Side-chain replacements in a minibinder against a Legionella beta-lactamase

The target is a Sel-1 domain-like beta-lactamase from Legionella.

Target sequence: MDKDTTILVKALILGTSLTLPTLSLALPYDICSDLSSCQPLANQGNSEAQYNLGIMYGQGLSGVSRDPTEAAKWYERAANQGNVPAMVAVGDLYYDGTGVPKDYARAVKWYQKAAEQGSAKAQEYLGYAYEKGEGIEQDYAKAAIWYTKAANQGNTASMISLGNFYYNGNGVARDYSQALKWYQQAADLGSPMGQDLVGYAYDHGEGVAQDYKQAMNWYLKAARGGNTFALYNIGHLYKDGLGVPRDNIQAYAWFSAASAAVPNNKDYQNAKNDAYTSIPSDKHQQAEQAAQELISKYVSR

Starting binder sequence: MRHDPDNDPEYRDAILSRLQSKLASAIDAYKDDPSSETLADLVATTQRAVAEVPNFTSPRHRRTMLGAFADLVDAA

All structures here are models, and every effect on binding comes from a calculation rather than a measurement.

1. With valine in place of binder Ile15 and glutamine in place of Asn55, predicted binding is essentially unchanged. Ile15, in helix 1, only grazes the target, and valine makes no lasting contact. In helix 2, Asn55 hydrogen-bonds to target Asn227 and the Met193 backbone, whereas glutamine just brushes Met193. Those bonds seem dispensable here. The starting design remains the template.

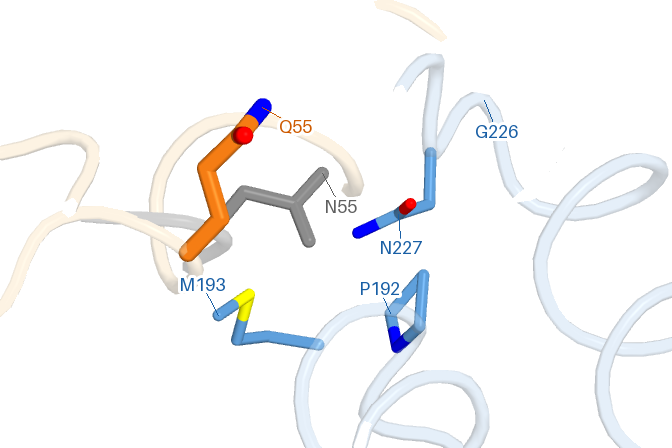
Glutamine (orange) in place of binder Asn55 (gray), with target Met193, Gly226 and Asn227 in blue. Here and below, any dashes link polar atoms that lie close in one sampled model; the description keeps to bonds found in a majority of the models.

2. Arginine in place of binder Gln47, together with proline in place of Ala51, ranks worse. Arginine lies against target Leu12 as glutamine did, while proline loses alanine's faint contact with target Gly225. Proline may strain helix 2, and a charge may sit poorly beside leucine, but this mutant cannot separate the two.

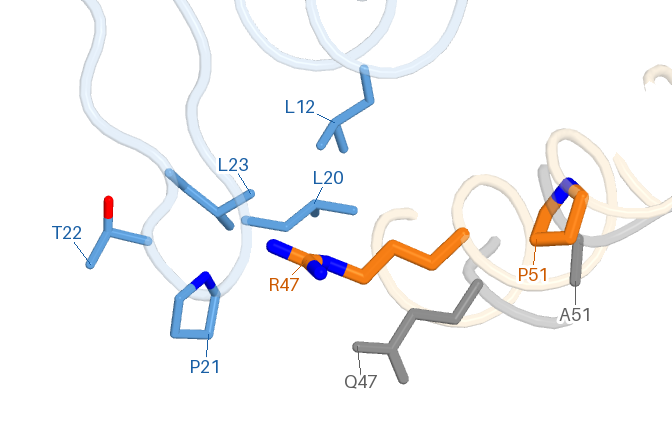
Arginine at binder position 47 and proline at 51, with target Leu12 and Leu20 to Leu23.

3. Predicted affinity falls with asparagine in place of binder Arg62. The arginine, in helix 3, forms a salt bridge with target Glu124. Asparagine is shorter and neutral and finds no stable partner, so the lost charge pair is the likely cause.

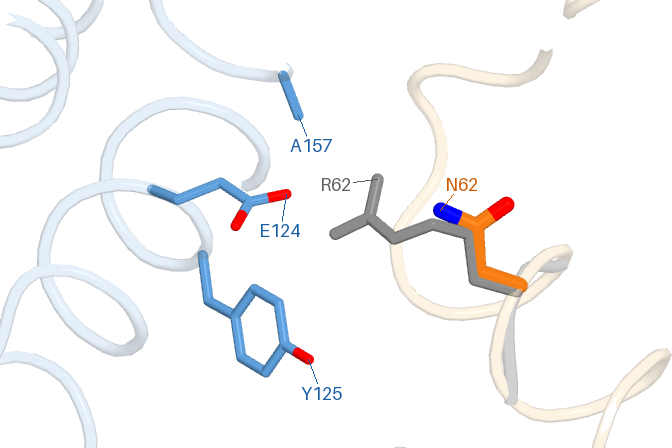
Asparagine replacing binder Arg62, with target Glu124, Tyr125 and Ala157.

4. Tyrosine in place of binder His3 and asparagine in place of Asp4 are together predicted to strengthen binding. Both lie in the N-terminal loop. Tyrosine rests on target Phe229 as histidine did, perhaps benefiting from its larger ring, and Asn4 lightly touches target Asn164 where aspartate had no partner. Binder Ser58 also gains a hydrogen bond to target Tyr128. Either replacement could be responsible, and both enter the template.

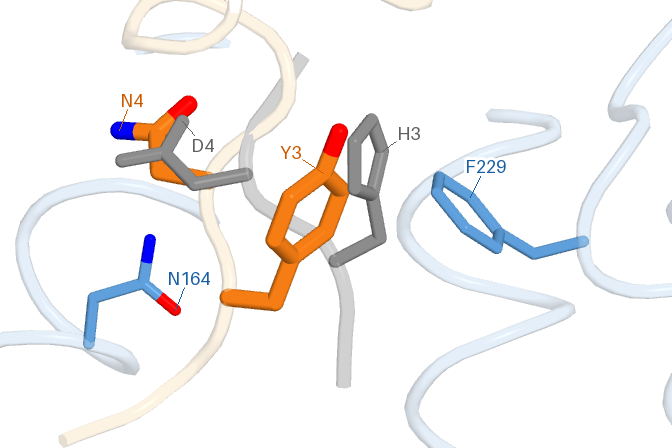
Tyrosine at binder position 3 and asparagine at 4, with target Asn164 and Phe229.

5. The mutant with lysine in place of binder Glu10 and arginine in place of Tyr30 scores far below the template. It cannot be placed reliably on the target, so its contacts are unknown. In the template's helix 1, the Glu10 backbone hydrogen-bonds to target Asn264, while Tyr30 covers target Met1 and Thr5 and hydrogen-bonds to Asp2 and Thr5. Losing that ring could be costly, as could the charge reversal at position 10.

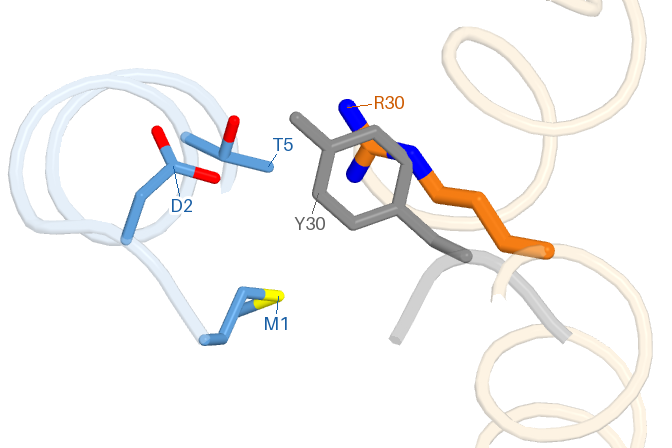
Arginine replacing binder Tyr30, overlaid on the template's pose beside target Met1, Asp2 and Thr5.

6. Predicted affinity rises with asparagine in place of binder Lys22, in helix 1. Asparagine keeps the hydrogen bond to the target's Val299 backbone but gives up the packing against Ser300. Target Arg301 now hydrogen-bonds to binder Ser25, forms a salt bridge with Asp41 and lies against Thr45 instead of Arg48. Removing a long, positive side chain plausibly lets the target's terminal arginine settle in. This mutant becomes the template.

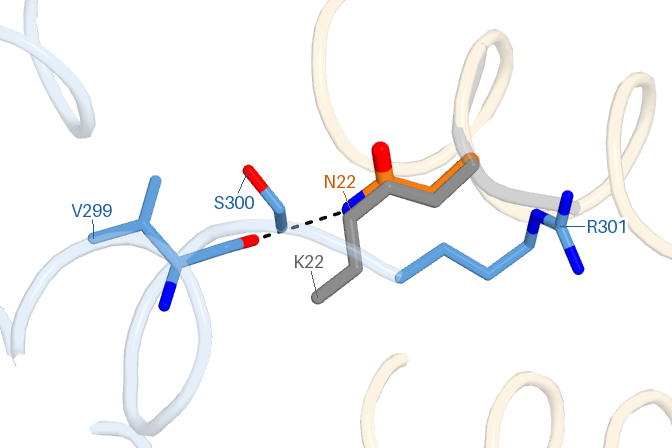
Asparagine replacing binder Lys22, with target Val299, Ser300 and Arg301.

7. With glutamine in place of binder Thr45 and tyrosine in place of Arg48, predicted binding is much weaker. No trustworthy complex emerges. In the template, Thr45 supports target Arg301, and Arg48 hydrogen-bonds to the backbone of target Lys297 and Ser300. A longer side chain and a rigid ring on this face of helix 2 may crowd the target's C-terminus.

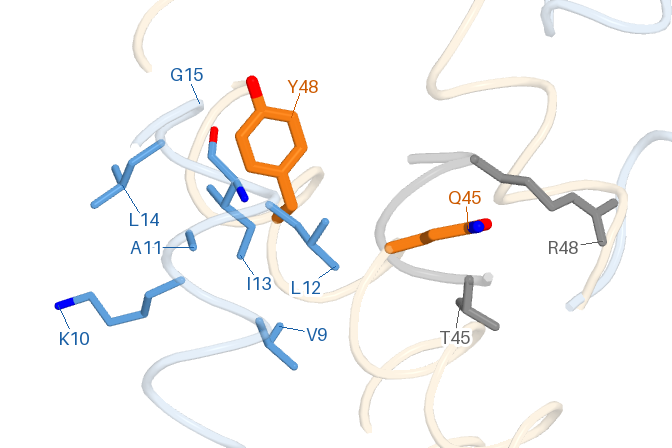
Glutamine at binder position 45 and tyrosine at 48, superposed on the template's pose, with target Val9 to Gly15.

8. Leucine in place of binder Phe69 scores level with the template. Both side chains pack from helix 3 against target Ile13, which suggests that this spot needs hydrophobic surface but not necessarily a ring. The template keeps phenylalanine.

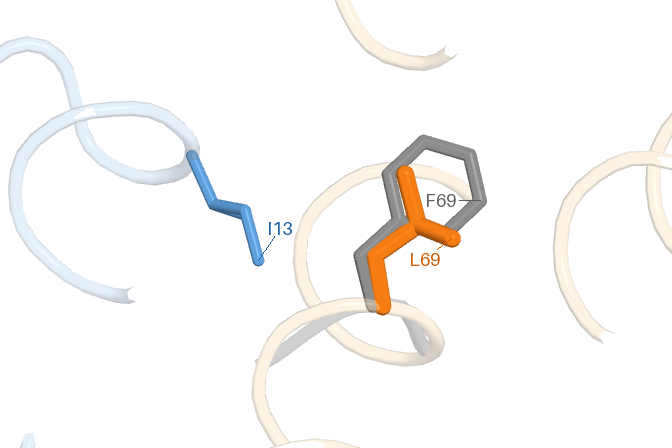
Leucine replacing binder Phe69, beside target Ile13.

9. Isoleucine in place of binder Tyr30, combined with threonine in place of Val73, ranks far worse. The mutant's position on the target is uncertain. Isoleucine cannot make tyrosine's side-chain hydrogen bonds, and threonine introduces a hydroxyl where Val73, in helix 3, meets target Thr6, Val9 and Lys10. Both mutants lacking Tyr30 fare badly, which points to that residue, though each carries another replacement.

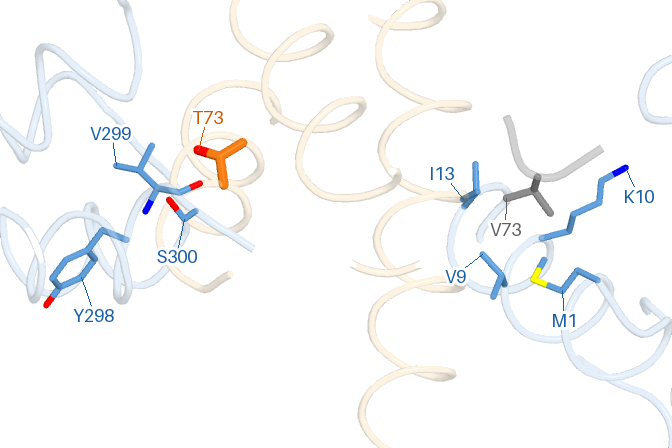
Threonine replacing binder Val73, set on the template's pose, with target residues including Val9, Lys10 and Ile13.

10. Arginine in place of binder Asn55 is predicted to weaken binding sharply. In this template, asparagine hydrogen-bonds to the target's Gly226 backbone and to Asn227, against which it also packs. Arginine keeps the Gly226 bond but trades Asn227 for Thr228. Elsewhere, binder Ser25 and Thr45 lose target Arg301, and Arg48 loses its bond to the target's Ser300 backbone. The larger side chain may nudge the binder out of position.

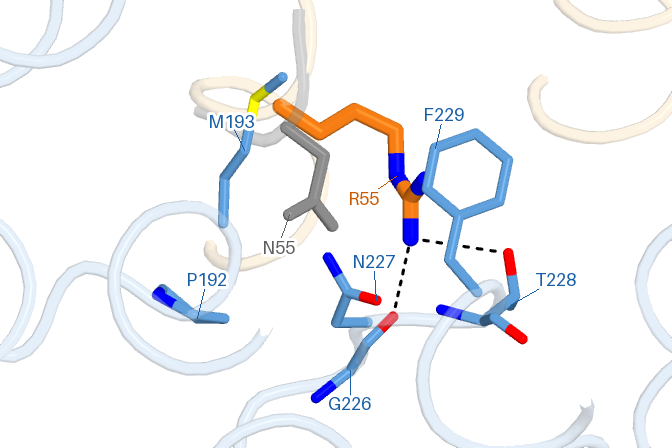
Arginine replacing binder Asn55, with target Met193 and Gly226 to Phe229.

11. Predicted affinity falls steeply with phenylalanine in place of binder Asn55 and glutamate in place of Asp74. The ring packs on target Met193 and Asn227 without asparagine's hydrogen bonds. Glutamate, in helix 3, keeps the salt bridge to target Lys10 but not the packing. Target Arg301 loses binder Ser25 and Asp41, bonds to Asn22 through its backbone and sits against the like-charged Arg48. Bulk at position 55 is again suspect, although glutamate may contribute.

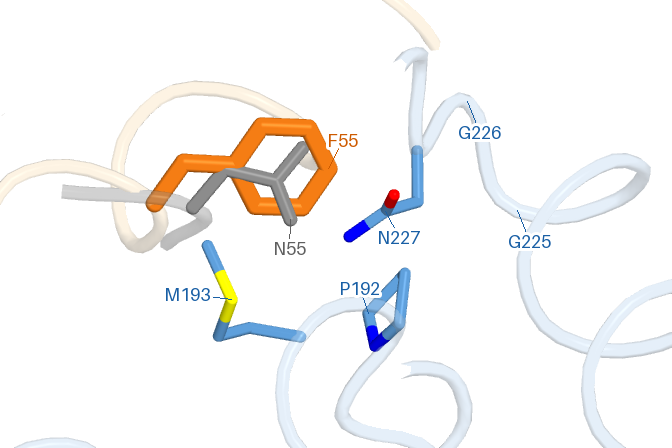
Phenylalanine replacing binder Asn55, with target Met193, Gly226 and Asn227.

12. With glutamate in place of binder Arg12 and methionine in place of Phe56, the mutant scores far below the template. Position 12, in helix 1, has no lasting target contact either way, and the loop residue Phe56 only skims target Met193, a contact methionine loses. Binder Met1 moves onto target Phe229 and Tyr232, while binder Pro5 leaves Phe229. The replaced residues' contacts hardly explain so large a drop; they may instead support the binder's own shape.

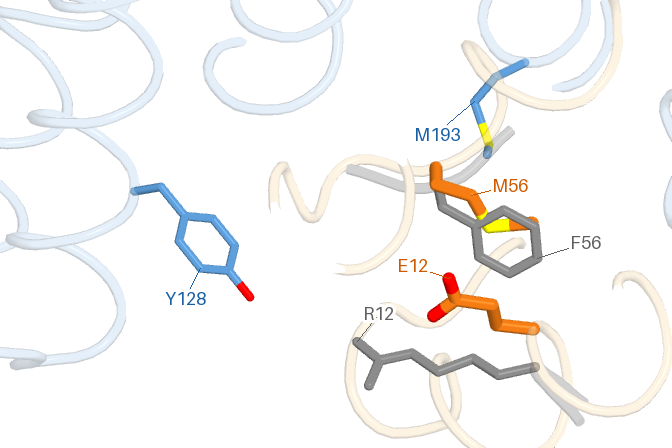
Glutamate at binder position 12 and methionine at 56, with target Tyr128 and Met193.

13. Aspartate in place of binder Asn7, along with glutamine in place of Asn55, ranks better. In the N-terminal loop, a glancing contact with target Lys132 becomes a salt bridge. Gln55 gives up asparagine's hydrogen bonds and only brushes target Met193 and Phe229, while binder Pro5 gains Met193 and binder Arg2 rearranges its contacts. Since the earlier Gln55 mutant was neutral, the salt bridge is the likelier cause, though it is not tested alone. Both replacements pass into the template.

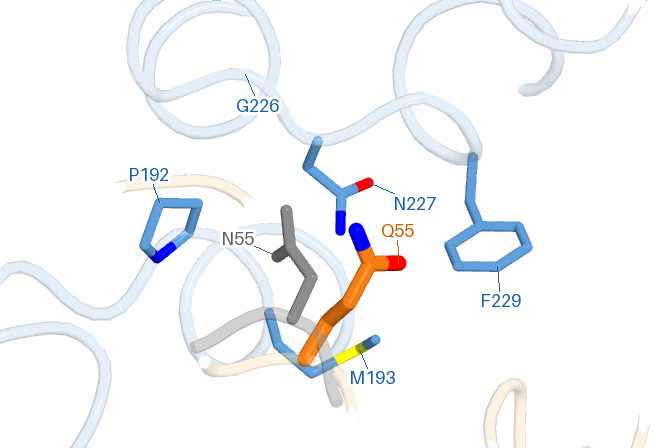
Glutamine replacing binder Asn55, with target Met193, Asn227 and Phe229.

14. Predicted binding is weaker with serine in place of binder Gln55. Serine packs on target Met193 but loses the light contact with Phe229, and binder Arg60 comes away from target Asp96. These small shifts give no clear explanation, but a smaller side chain at 55 is evidently no remedy in itself.

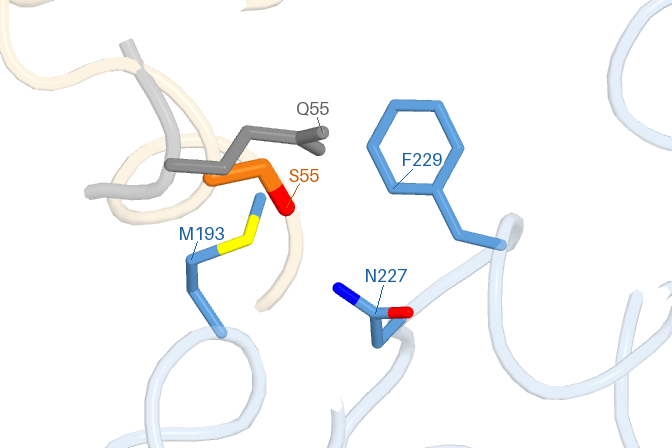
Serine replacing binder Gln55, with target Met193, Asn227 and Phe229.

15. Lysine in place of binder Arg48 leaves predicted affinity about where it was. Arg48 lies against target Arg301 despite their like charges. Lysine makes no persistent contact, and Arg301 regains binder Ser25 and Asp41. The lost packing and new polar contacts may cancel, and the template retains arginine.

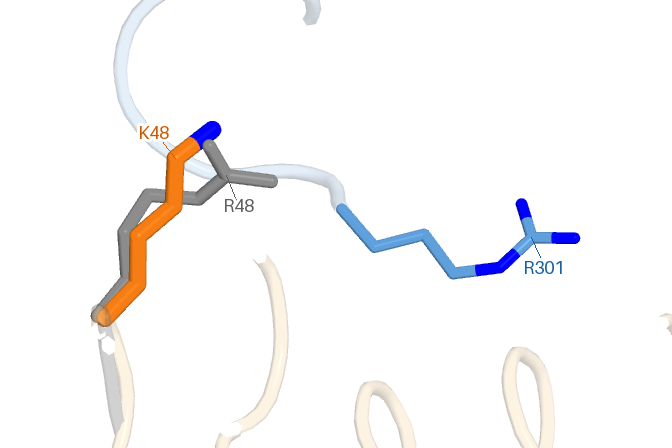
Lysine replacing binder Arg48, near target Arg301.

16. Glutamate in place of binder Arg2 scores below the template. From the N-terminal loop, arginine stretches across target Asn164, Tyr167 and Leu197 and hydrogen-bonds to Tyr183, while its backbone bonds to Asn168. Glutamate only grazes Tyr167 and Asn168, and binder Pro5 loses target Met193. The site probably favors arginine's reach and hydrogen-bond donors.

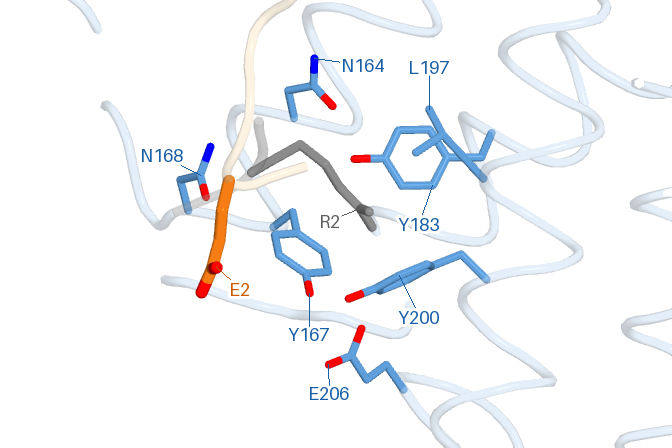
Glutamate replacing binder Arg2, with target residues including Asn164, Tyr167, Tyr183 and Leu197.

17. Asparagine in place of binder Thr46 and valine in place of Leu66 are together predicted to weaken binding greatly. The model finds no dependable arrangement for the complex. In the template, Thr46 in helix 2 nestles against target Val9, Leu12 and Ile13, and Leu66 in helix 3 also meets Ile13. A polar amide and a shortened side chain could each spoil this hydrophobic fit.

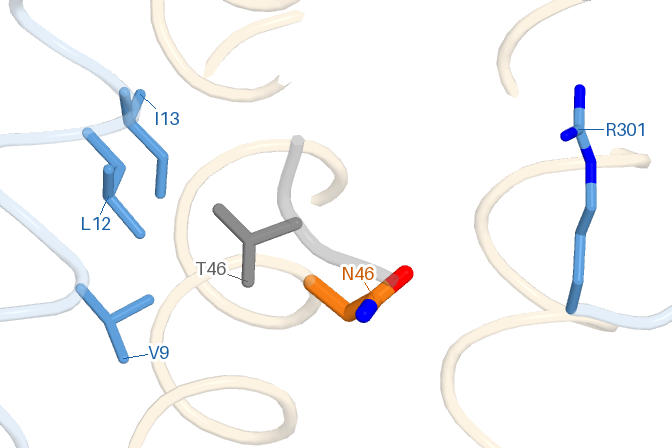
Asparagine replacing binder Thr46, overlaid on the template's pose, with target Val9, Leu12, Ile13 and Arg301.

The best design is mutant 13, which carries Tyr3, Asn4, Asp7, Asn22 and Gln55. It scores far above the starting design, and its interface is modelled with confidence.

Final binder sequence: MRYNPDDDPEYRDAILSRLQSNLASAIDAYKDDPSSETLADLVATTQRAVAEVPQFTSPRHRRTMLGAFADLVDAA

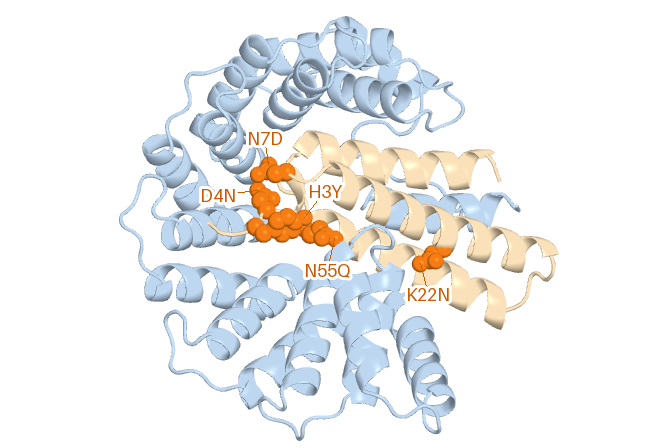
The final complex, with the target pale blue, the binder pale orange and side chains that differ from the start as orange spheres.

For this target, the predictions favor a close, largely nonpolar fit around its N-terminal helix. Binder Leu42, Val43, Thr46, Val50, Leu66, Phe69 and Val73 cover target Val9, Leu12 and Ile13, with leucine serving equally well at 69. Binder Tyr30 adds a ring and hydrogen bonds at the target's very N-terminus. Mutants that remove this tyrosine or make the patch more polar rank far worse, though always with paired replacements.

Elsewhere, the models favor arginine at binder position 2 against target Tyr167 and Tyr183, an aromatic ring at 3 against Phe229, and complementary charges. Binder Arg62 with target Glu124 is the best-supported pair, followed by binder Asp7 with target Lys132. Binder Arg63 with target Asp92 and Asp96, and binder Asp74 with target Lys10, also persist in the final model.

Near target Arg301, the predictions prefer neutral asparagine to lysine at binder position 22 and accept arginine or lysine at 48. At 55 they favor a medium-sized amide, asparagine or glutamine, over serine, arginine and probably phenylalanine. They also caution against proline within helix 2, added bulk at 45 and 48 together, and assuming that residues with little target contact, such as binder Arg12 and Phe56, are free to change.